User: A tryptophan on a helix marks the site I am looking at on a MaoC-like domain-containing protein.

The target sequence is: MAHVRVFASVEELRAAVGEDLGPSPWLPVEQKRVDLFAEATGDHQWIHVDPEKAARGPFGGTIAHGYLTLSLIPALMPELMRVEGVRMGVNYGVNKVRFPAPVPVGSHLRASARISEVTEVDGGVQLVTQVTIEREGGTKPVCVAETVARFYL

My starting minibinder, 74 residues long, is: SAQQNRRLELMSDLMHEMFDEAEEEGLSEDEFRELAAEYYYKDGNSEFFQSLGVSEDEFVDWMAEQYFEMPSVF

Predicted complex (target, then binder):
Amino acid sequence: MAHVRVFASVEELRAAVGEDLGPSPWLPVEQKRVDLFAEATGDHQWIHVDPEKAARGPFGGTIAHGYLTLSLIPALMPELMRVEGVRMGVNYGVNKVRFPAPVPVGSHLRASARISEVTEVDGGVQLVTQVTIEREGGTKPVCVAETVARFYL
Amino acid sequence: SAQQNRRLELMSDLMHEMFDEAEEEGLSEDEFRELAAEYYYKDGNSEFFQSLGVSEDEFVDWMAEQYFEMPSVF
């Protein structure tokens, strides 16, 4: 289902400040993905990668890394919005990020977003976006992040 | 399940609250373990944890491990 918000110009981006985007489709977070992230980052803490020990641990099973959840934004964001008419888009950074609740392995996650700021920079625009990731069946977000993207013309 | 969801959210809430208090006061591991034991019994939590088969010692060990032994991540 294509509910992706497509912006054809900077003027459309500015007009959409405050508009709710999403939610995205659900994305599963399985142990295989978590294990790959552990290998890529070197974070092999048992709460992420040892299902037997974690089953007897504080969460009753393994949980995803907070940074894995943040790192899923590039996979989730294209399901929310797309910017056309630009030469390139750049992941410029993140500002404040919080992880209010854990992500048990086996969860499904989805993102919602709201553009909060569009400003001019040399050769393009900078977008500040408020991103919320929730898990199916949860009552608190699993990630709240302020992302910063630049689009050059 | 509702019970699994309650466990996850309660553990997260307790960790945030205890870790904030421990950081504010600069608690030693012994002092932290005393604090964690207090939280195990706080607000009737012990009845819930006992229903899950979680002893005070297990709870305290888990909290201390998460606070003192887990590396910082970016």

How do they meet?

Model: That tryptophan, target W46, meets E65 on the binder's fourth helix. The binder's first helix runs across target loops bearing F59, P100 and T139, and its tail lies near target Q45. All structures and effects on binding here come from a model's predictions, not from measurements. Each variant is compared with the parent sequence, the best design so far.

User: R7 in the first helix hydrogen-bonds to the backbone of target G57 and P58 and rests against F59. Is R7K worth pursuing?

Model: Not for binding, which is predicted to be unchanged, so the parent sequence stays. Lysine only grazes target G57 and P58. The contacts don't explain why losing the hydrogen bonds costs so little.

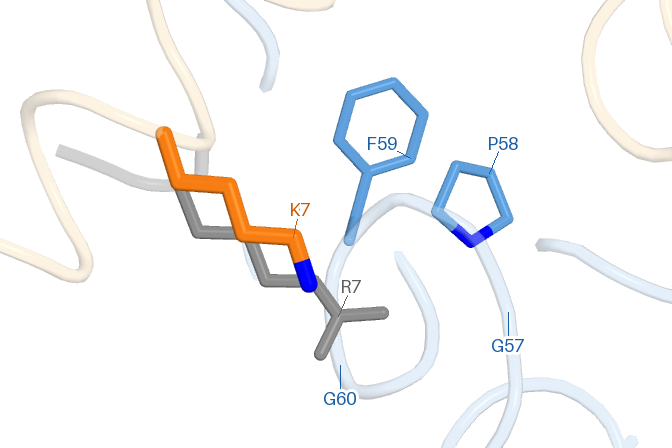
R7K, with the old side chain gray, the new one orange, and target G57, P58, F59 and G60 blue. In every panel, a dashed line is a polar contact in that particular model; the text follows the consensus of the predictions, so the two can differ.

User: W62 in the fourth helix lies against target R56, G57 and P58, while F74, ending the tail, brushes target Y67. Would W62D with F74V hurt binding?

Model: Yes, the pair is predicted to hurt and is dropped. No reliable bound arrangement emerges. A small charged aspartate probably cannot cover the surface that tryptophan does, though either substitution could be responsible.

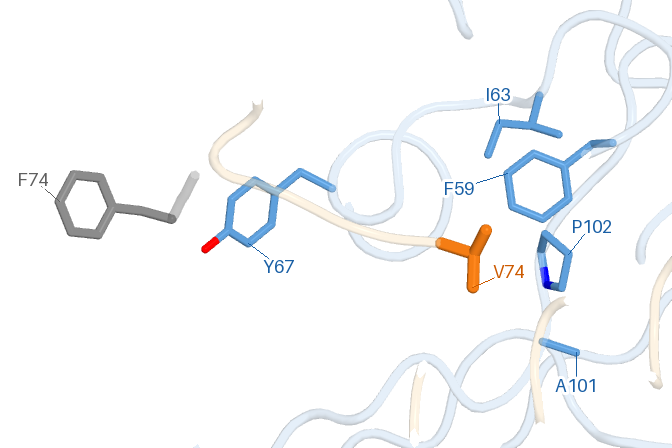
F74V, with the variant laid onto the earlier design's pose, near target F59, I63, Y67, A101 and P102.

User: The tail's M70 leans on target Q45, and F74 skims target Y67. Is M70D with F74M a gain or a loss?

Model: Seemingly neither; the prediction is a wash, and neither is kept. D70 adds a hydrogen bond to target Q45, and M74 just reaches target G66. Binder N5 gains a bond to the target's G137 backbone, while binder H16 leaves target P100, so the changes may cancel.

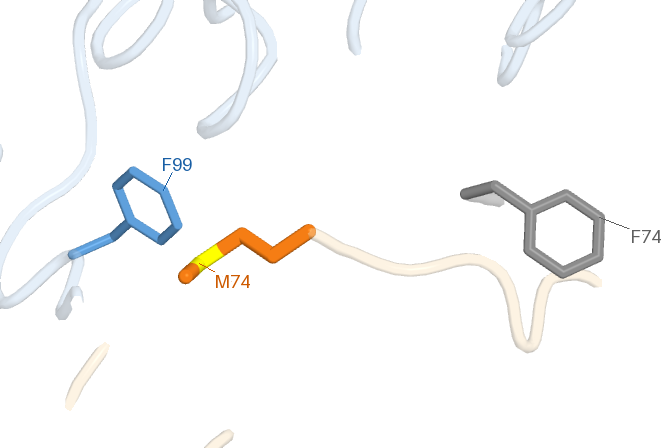
F74M near target F99, with the old binder laid onto the new pose.

User: Q3 in the first helix has no steady target contact. Is the Q3L variant a stronger or weaker binder than the parent sequence?

Model: Neither; it is predicted to be about on par, so Q3 stays. Leucine finds no partner either, which probably explains the result, although binder M70 now reaches target W46.

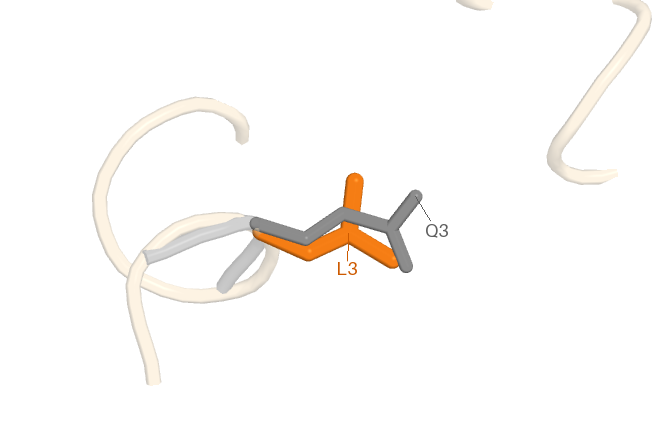
Q3L, with no target residue close enough to draw.

User: S12 in the first helix hydrogen-bonds to the target's P100 backbone, and E65 both hydrogen-bonds to and presses against target W46. Does S12E with E65W make the binder stickier?

Model: No, less sticky in the prediction, and both are discarded. The variant cannot be placed on the target with confidence. Both side chains grow, so crowding at either position is plausible.

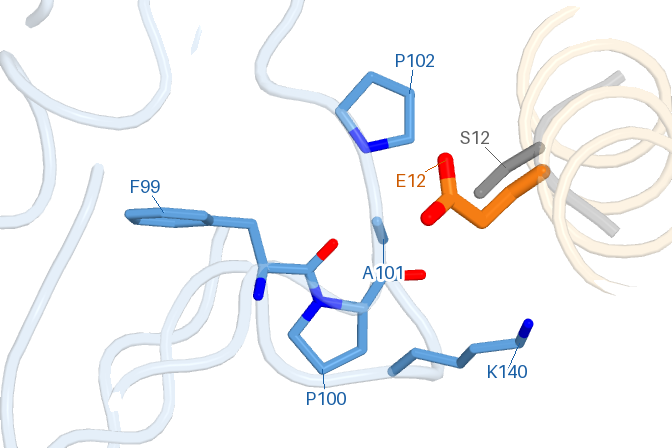
S12E beside target F99, P100, A101, P102 and K140.

User: D57 in the fourth helix makes no lasting contact with the target. Would ordering D57S give me a better binder?

Model: No, expect an equivalent one, so D57 stays. Serine also remains off the interface, which likely explains the tolerance. A new backbone hydrogen bond from binder S72 to target Q45 brings no evident benefit.

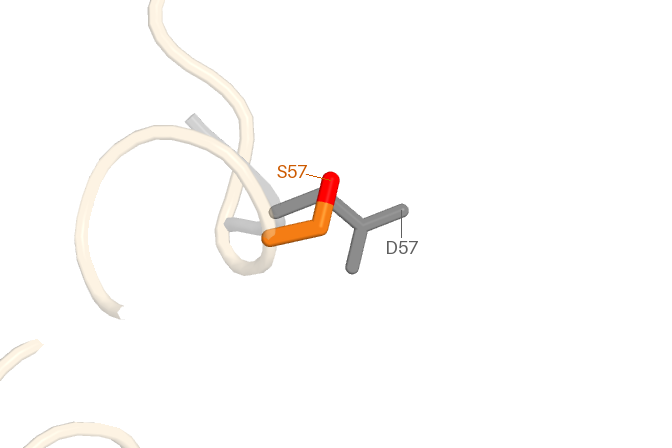
D57S, with no target residue near enough to show.

User: Back to R7, which bonds to the backbone of target G57 and P58. Is R7I worth pursuing?

Model: No, it is predicted to bind worse, and R7 stays. No dependable pose is found. Since lysine is tolerated, this position may need a long, flexible, positive side chain, which branched, nonpolar isoleucine cannot imitate.

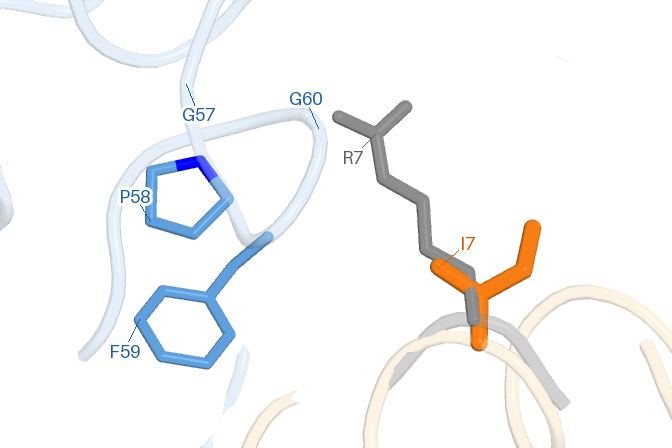
R7I beside target G57, P58, F59 and G60.

User: F74 has only that glancing contact with target Y67. Would F74I alone hurt how the binder sticks?

Model: No, the model suggests no real effect, and the parent sequence stands. Isoleucine holds no steady contact, but there is apparently little to lose here in this design.

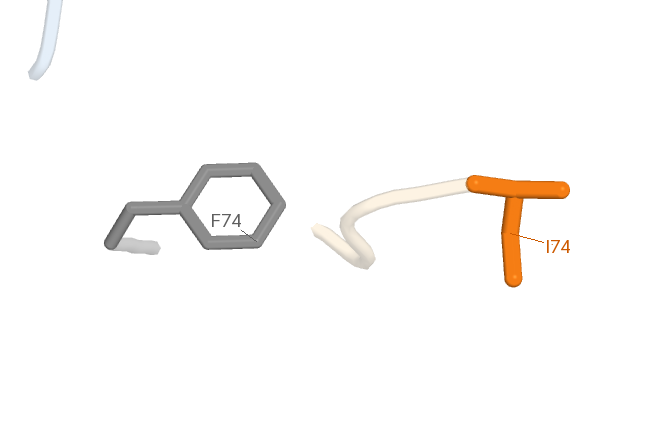
F74I, with the old binder laid onto the new pose and no target residue close enough to draw.

User: S12 bonds to the target's P100 backbone, and Q66 in the fourth helix grazes target I47. Is S12A with Q66L a gain or a loss?

Model: A large predicted gain, and this variant becomes the parent sequence. A12 trades the hydrogen bond for packing against target P102, while L66 only brushes target P58. Binder W62 gains a hydrogen bond to the target's R56 backbone, E65 a salt bridge to target K53, and S72 a backbone bond to target Q45, though M15 leaves target F59. A small nonpolar residue beside proline may let the whole binder settle better, but neither substitution can be credited alone.

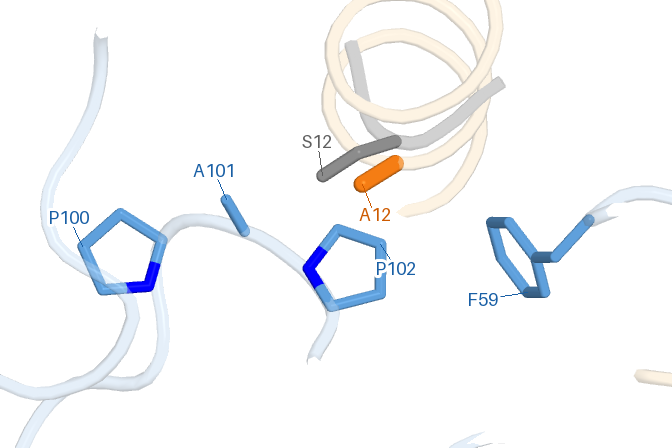
S12A among target F59, P100, A101 and P102.

User: V54, in a binder loop, has no steady contact, and the tail's P71 rests on target Q45. Is the V54I and P71A variant stronger or weaker?

Model: Stronger, by prediction, so both join the parent sequence. I54 stays off the interface, while A71 makes a backbone hydrogen bond to target Q45. Replacing proline frees the backbone and restores its amide hydrogen, which may help, although V54I could also contribute.

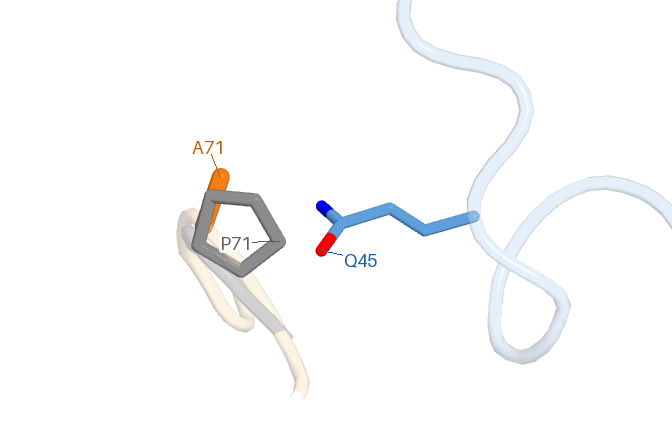
P71A beside target Q45.

User: E65 now has both its hold on target W46 and the salt bridge to target K53. Does E65Y make the binder stickier?

Model: No, it is modelled as less sticky, so E65 stays. Tyrosine still hydrogen-bonds to and lies against target W46, but it is neutral and loses the salt bridge. The negative charge therefore seems to matter.

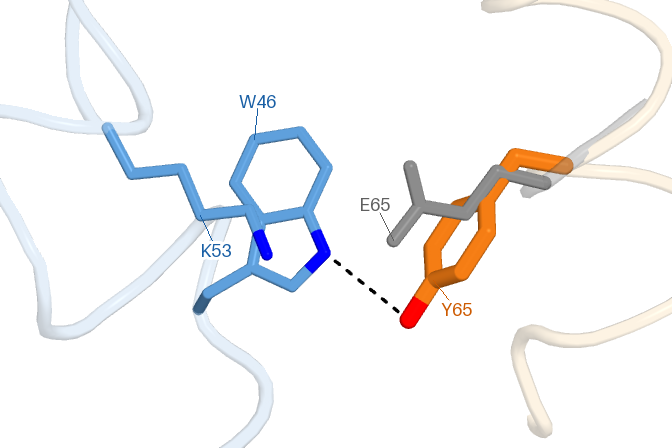
E65Y beside target W46 and K53.

User: W62 covers target R56, G57 and P58 and bonds to the R56 backbone. The tail's V73 skims target I47, H48, F59 and I63. Would ordering W62L with V73Y give me a better binder?

Model: No, a far worse one is predicted, and neither is kept. L62 still meets target G57 and P58 but loses R56 entirely, and Y73 only grazes target Q45, I47 and I63. Extra packing by binder R7, M15 and L66 does not compensate. Leucine lacks the broad indole and its hydrogen-bond donor, a likely cause, though V73Y may share the blame.

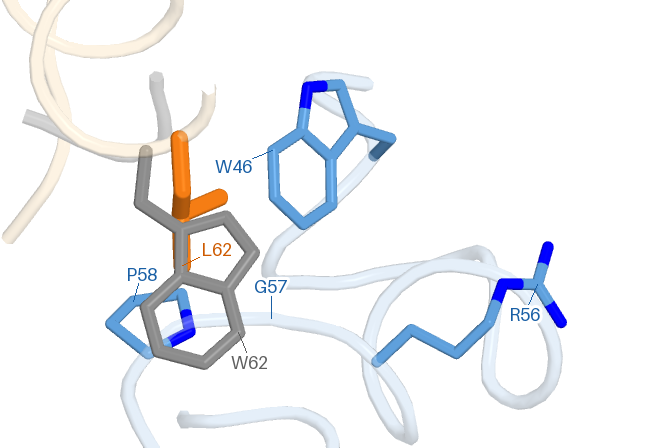
W62L near target W46, R56, G57 and P58.

User: In the first helix, L8 nestles among target F59, P102 and P104. E9 lies against target T139 and K140, hydrogen-bonding to both backbones and the threonine side chain. Is L8M with E9I worth pursuing?

Model: No, its predicted binding is far worse, so the parent sequence stands. M8 keeps the same partners, and binder R7 and M15 regain target F59, but I9 merely rests on target K140. The lost hydrogen bonds are the likelier cause, as isoleucine's side chain can make none, but the pair is not separated.

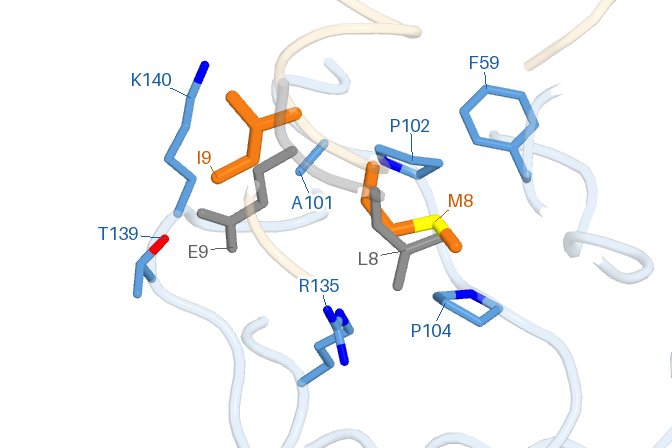
L8M and E9I, with target residues including F59, P102, P104, T139 and K140.

User: M11 in the first helix sits against target P58 and F59, and W62 spans target R56 to P58. Would M11L with W62S hurt?

Model: Yes, it is predicted to hurt badly, and both are dropped. L11 keeps both partners, but S62 scarcely reaches target P58. Binder A12 also loses target P102, while M15 regains target F59. Every variant lacking W62 fares worse, which points to the large ring, although each carries a second substitution.

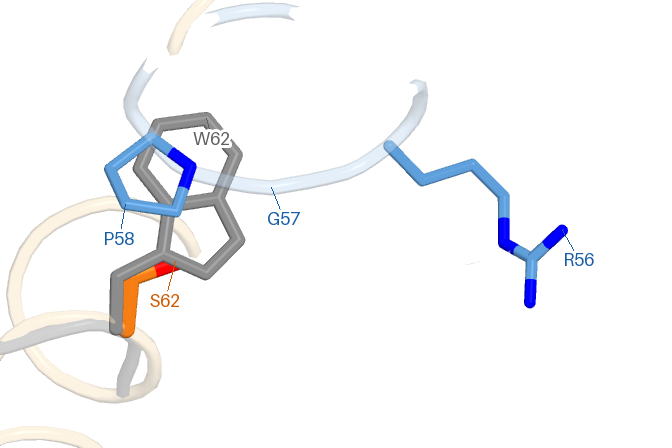
W62S beside target R56, G57 and P58.

User: N5, early in the first helix, hydrogen-bonds to target R135. Is N5Q a gain or a loss?

Model: Seemingly a loss in computed binding, so N5 stays. Glutamine keeps that bond and adds one to the target's G137 backbone, but binder E9 loses its packing and backbone bond with target K140. The longer side chain may nudge the helix away from that loop.

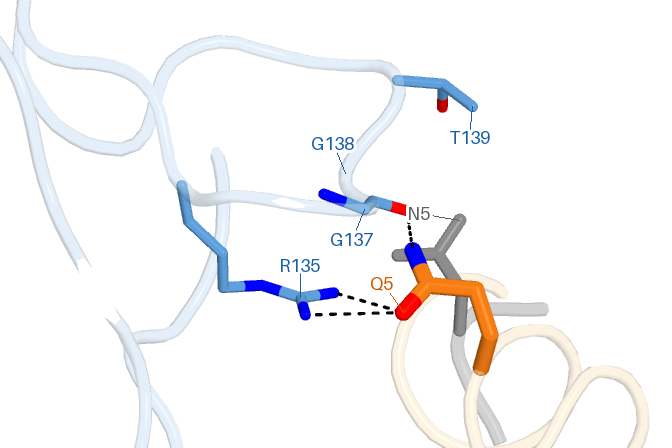
N5Q near target R135, G137, G138 and T139.

User: H16 in the first helix leans on target P100. Is the H16Y variant stronger or weaker than the parent sequence?

Model: Stronger in the prediction, and it becomes the parent sequence. Tyrosine keeps target P100 and adds a hydrogen bond to the target's F99 backbone, while binder S72 gains another to target Q45. The ring probably suits the proline surface while carrying a hydroxyl farther than histidine can reach.

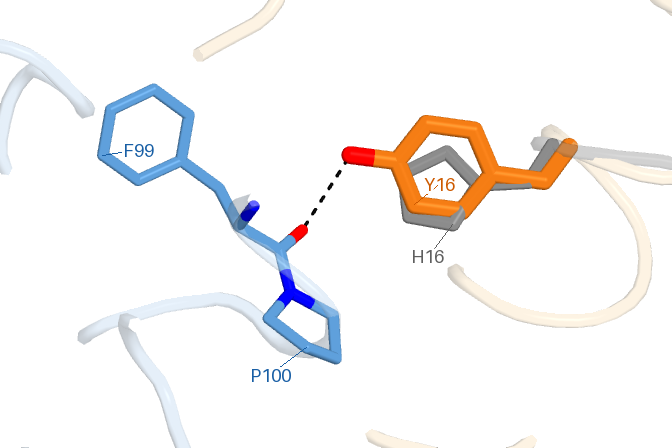
H16Y beside target F99 and P100.

User: E65 holds target W46 and K53, and M70 now lies across target Q45, W46 and I47. Does E65D with M70D make the binder stickier?

Model: No, it is expected to be less sticky, and neither is kept. D65 only grazes its partners, and D70 has no steady contact. Binder A71 and S72 lose their backbone bonds to target Q45, and Y16 leaves target P100, despite new contacts from binder L66 and V73. Aspartate may be too short at 65. M70D is tolerated in the earlier pairing, but methionine now has more packing to lose.

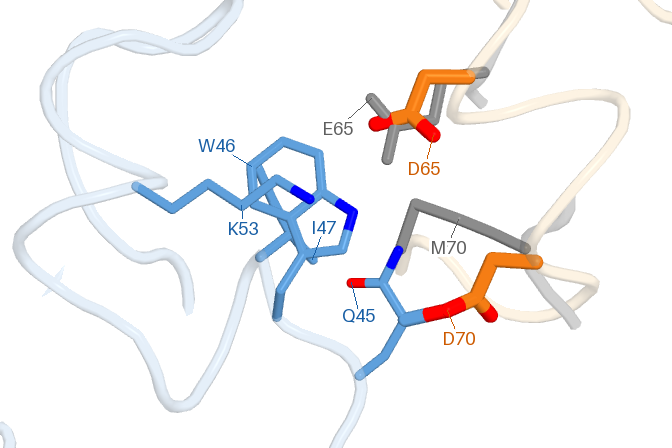
M70D and E65D near target Q45, W46, I47 and K53.

User: F74 now tucks against target F59, I63, A101 and P102, and E65 still spans target W46 and K53. Would ordering E65D with F74Y give me a better binder?

Model: No, the prediction is a far worse binder, so the parent sequence stays. D65 keeps the salt bridge but loses target W46, and Y74 retains only target I63 and P102. Binder Y16 and M70 lose packing, though L66 picks up target W46. A shortened acid and a hydroxyl in a nonpolar patch could both contribute.

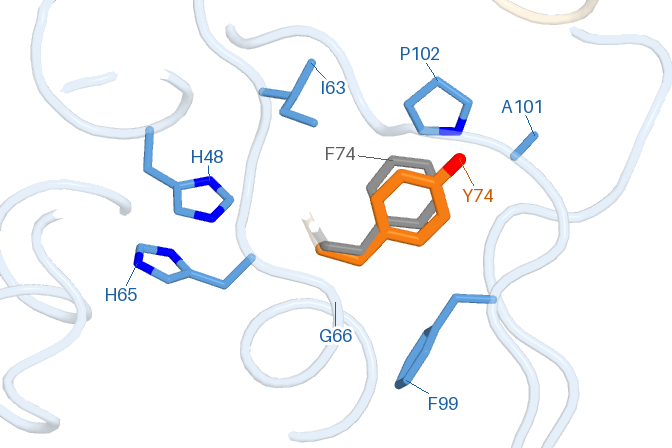
F74Y, with target residues including H48, I63, F99, A101 and P102.

User: Which design comes out best, and what does this target want?

Model: The best carries S12A, H16Y, V54I, Q66L and P71A. It has a confidently modelled interface and is predicted to bind far better than the start.

Its sequence is: SAQQNRRLELMADLMYEMFDEAEEEGLSEDEFRELAAEYYYKDGNSEFFQSLGISEDEFVDWMAELYFEMASVF

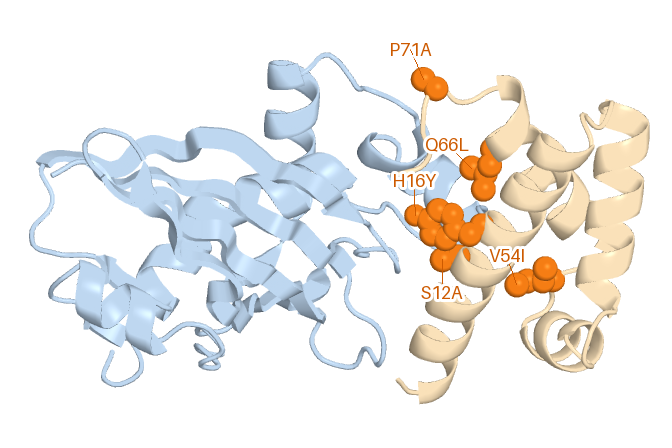
The whole final complex, with the target pale blue, the binder pale orange and side chains that differ from the start as orange spheres.

Along the binder's first helix, the predictions favor nonpolar L8 and M11 around target F59, a small residue at 12, and tyrosine at 16 to reach the target's F99 backbone. Polar residues flank these: a short amide at 5 for target R135, a long positive side chain at 7, and acids at 9 and 13 for the target's T139 and K140 loop.

On the fourth helix, they favor tryptophan at 62 over target R56 to P58, and glutamate at 65 to reach both target W46 and K53. In the tail, they favor backbone bonds from 71 and 72 to target Q45, between nonpolar M70 and F74.

They disfavor lengthening N5, putting isoleucine at 7 or removing the charge at 65. On the weaker evidence of paired substitutions, they also disfavor shrinking W62, shortening E65 or making position 9 nonpolar.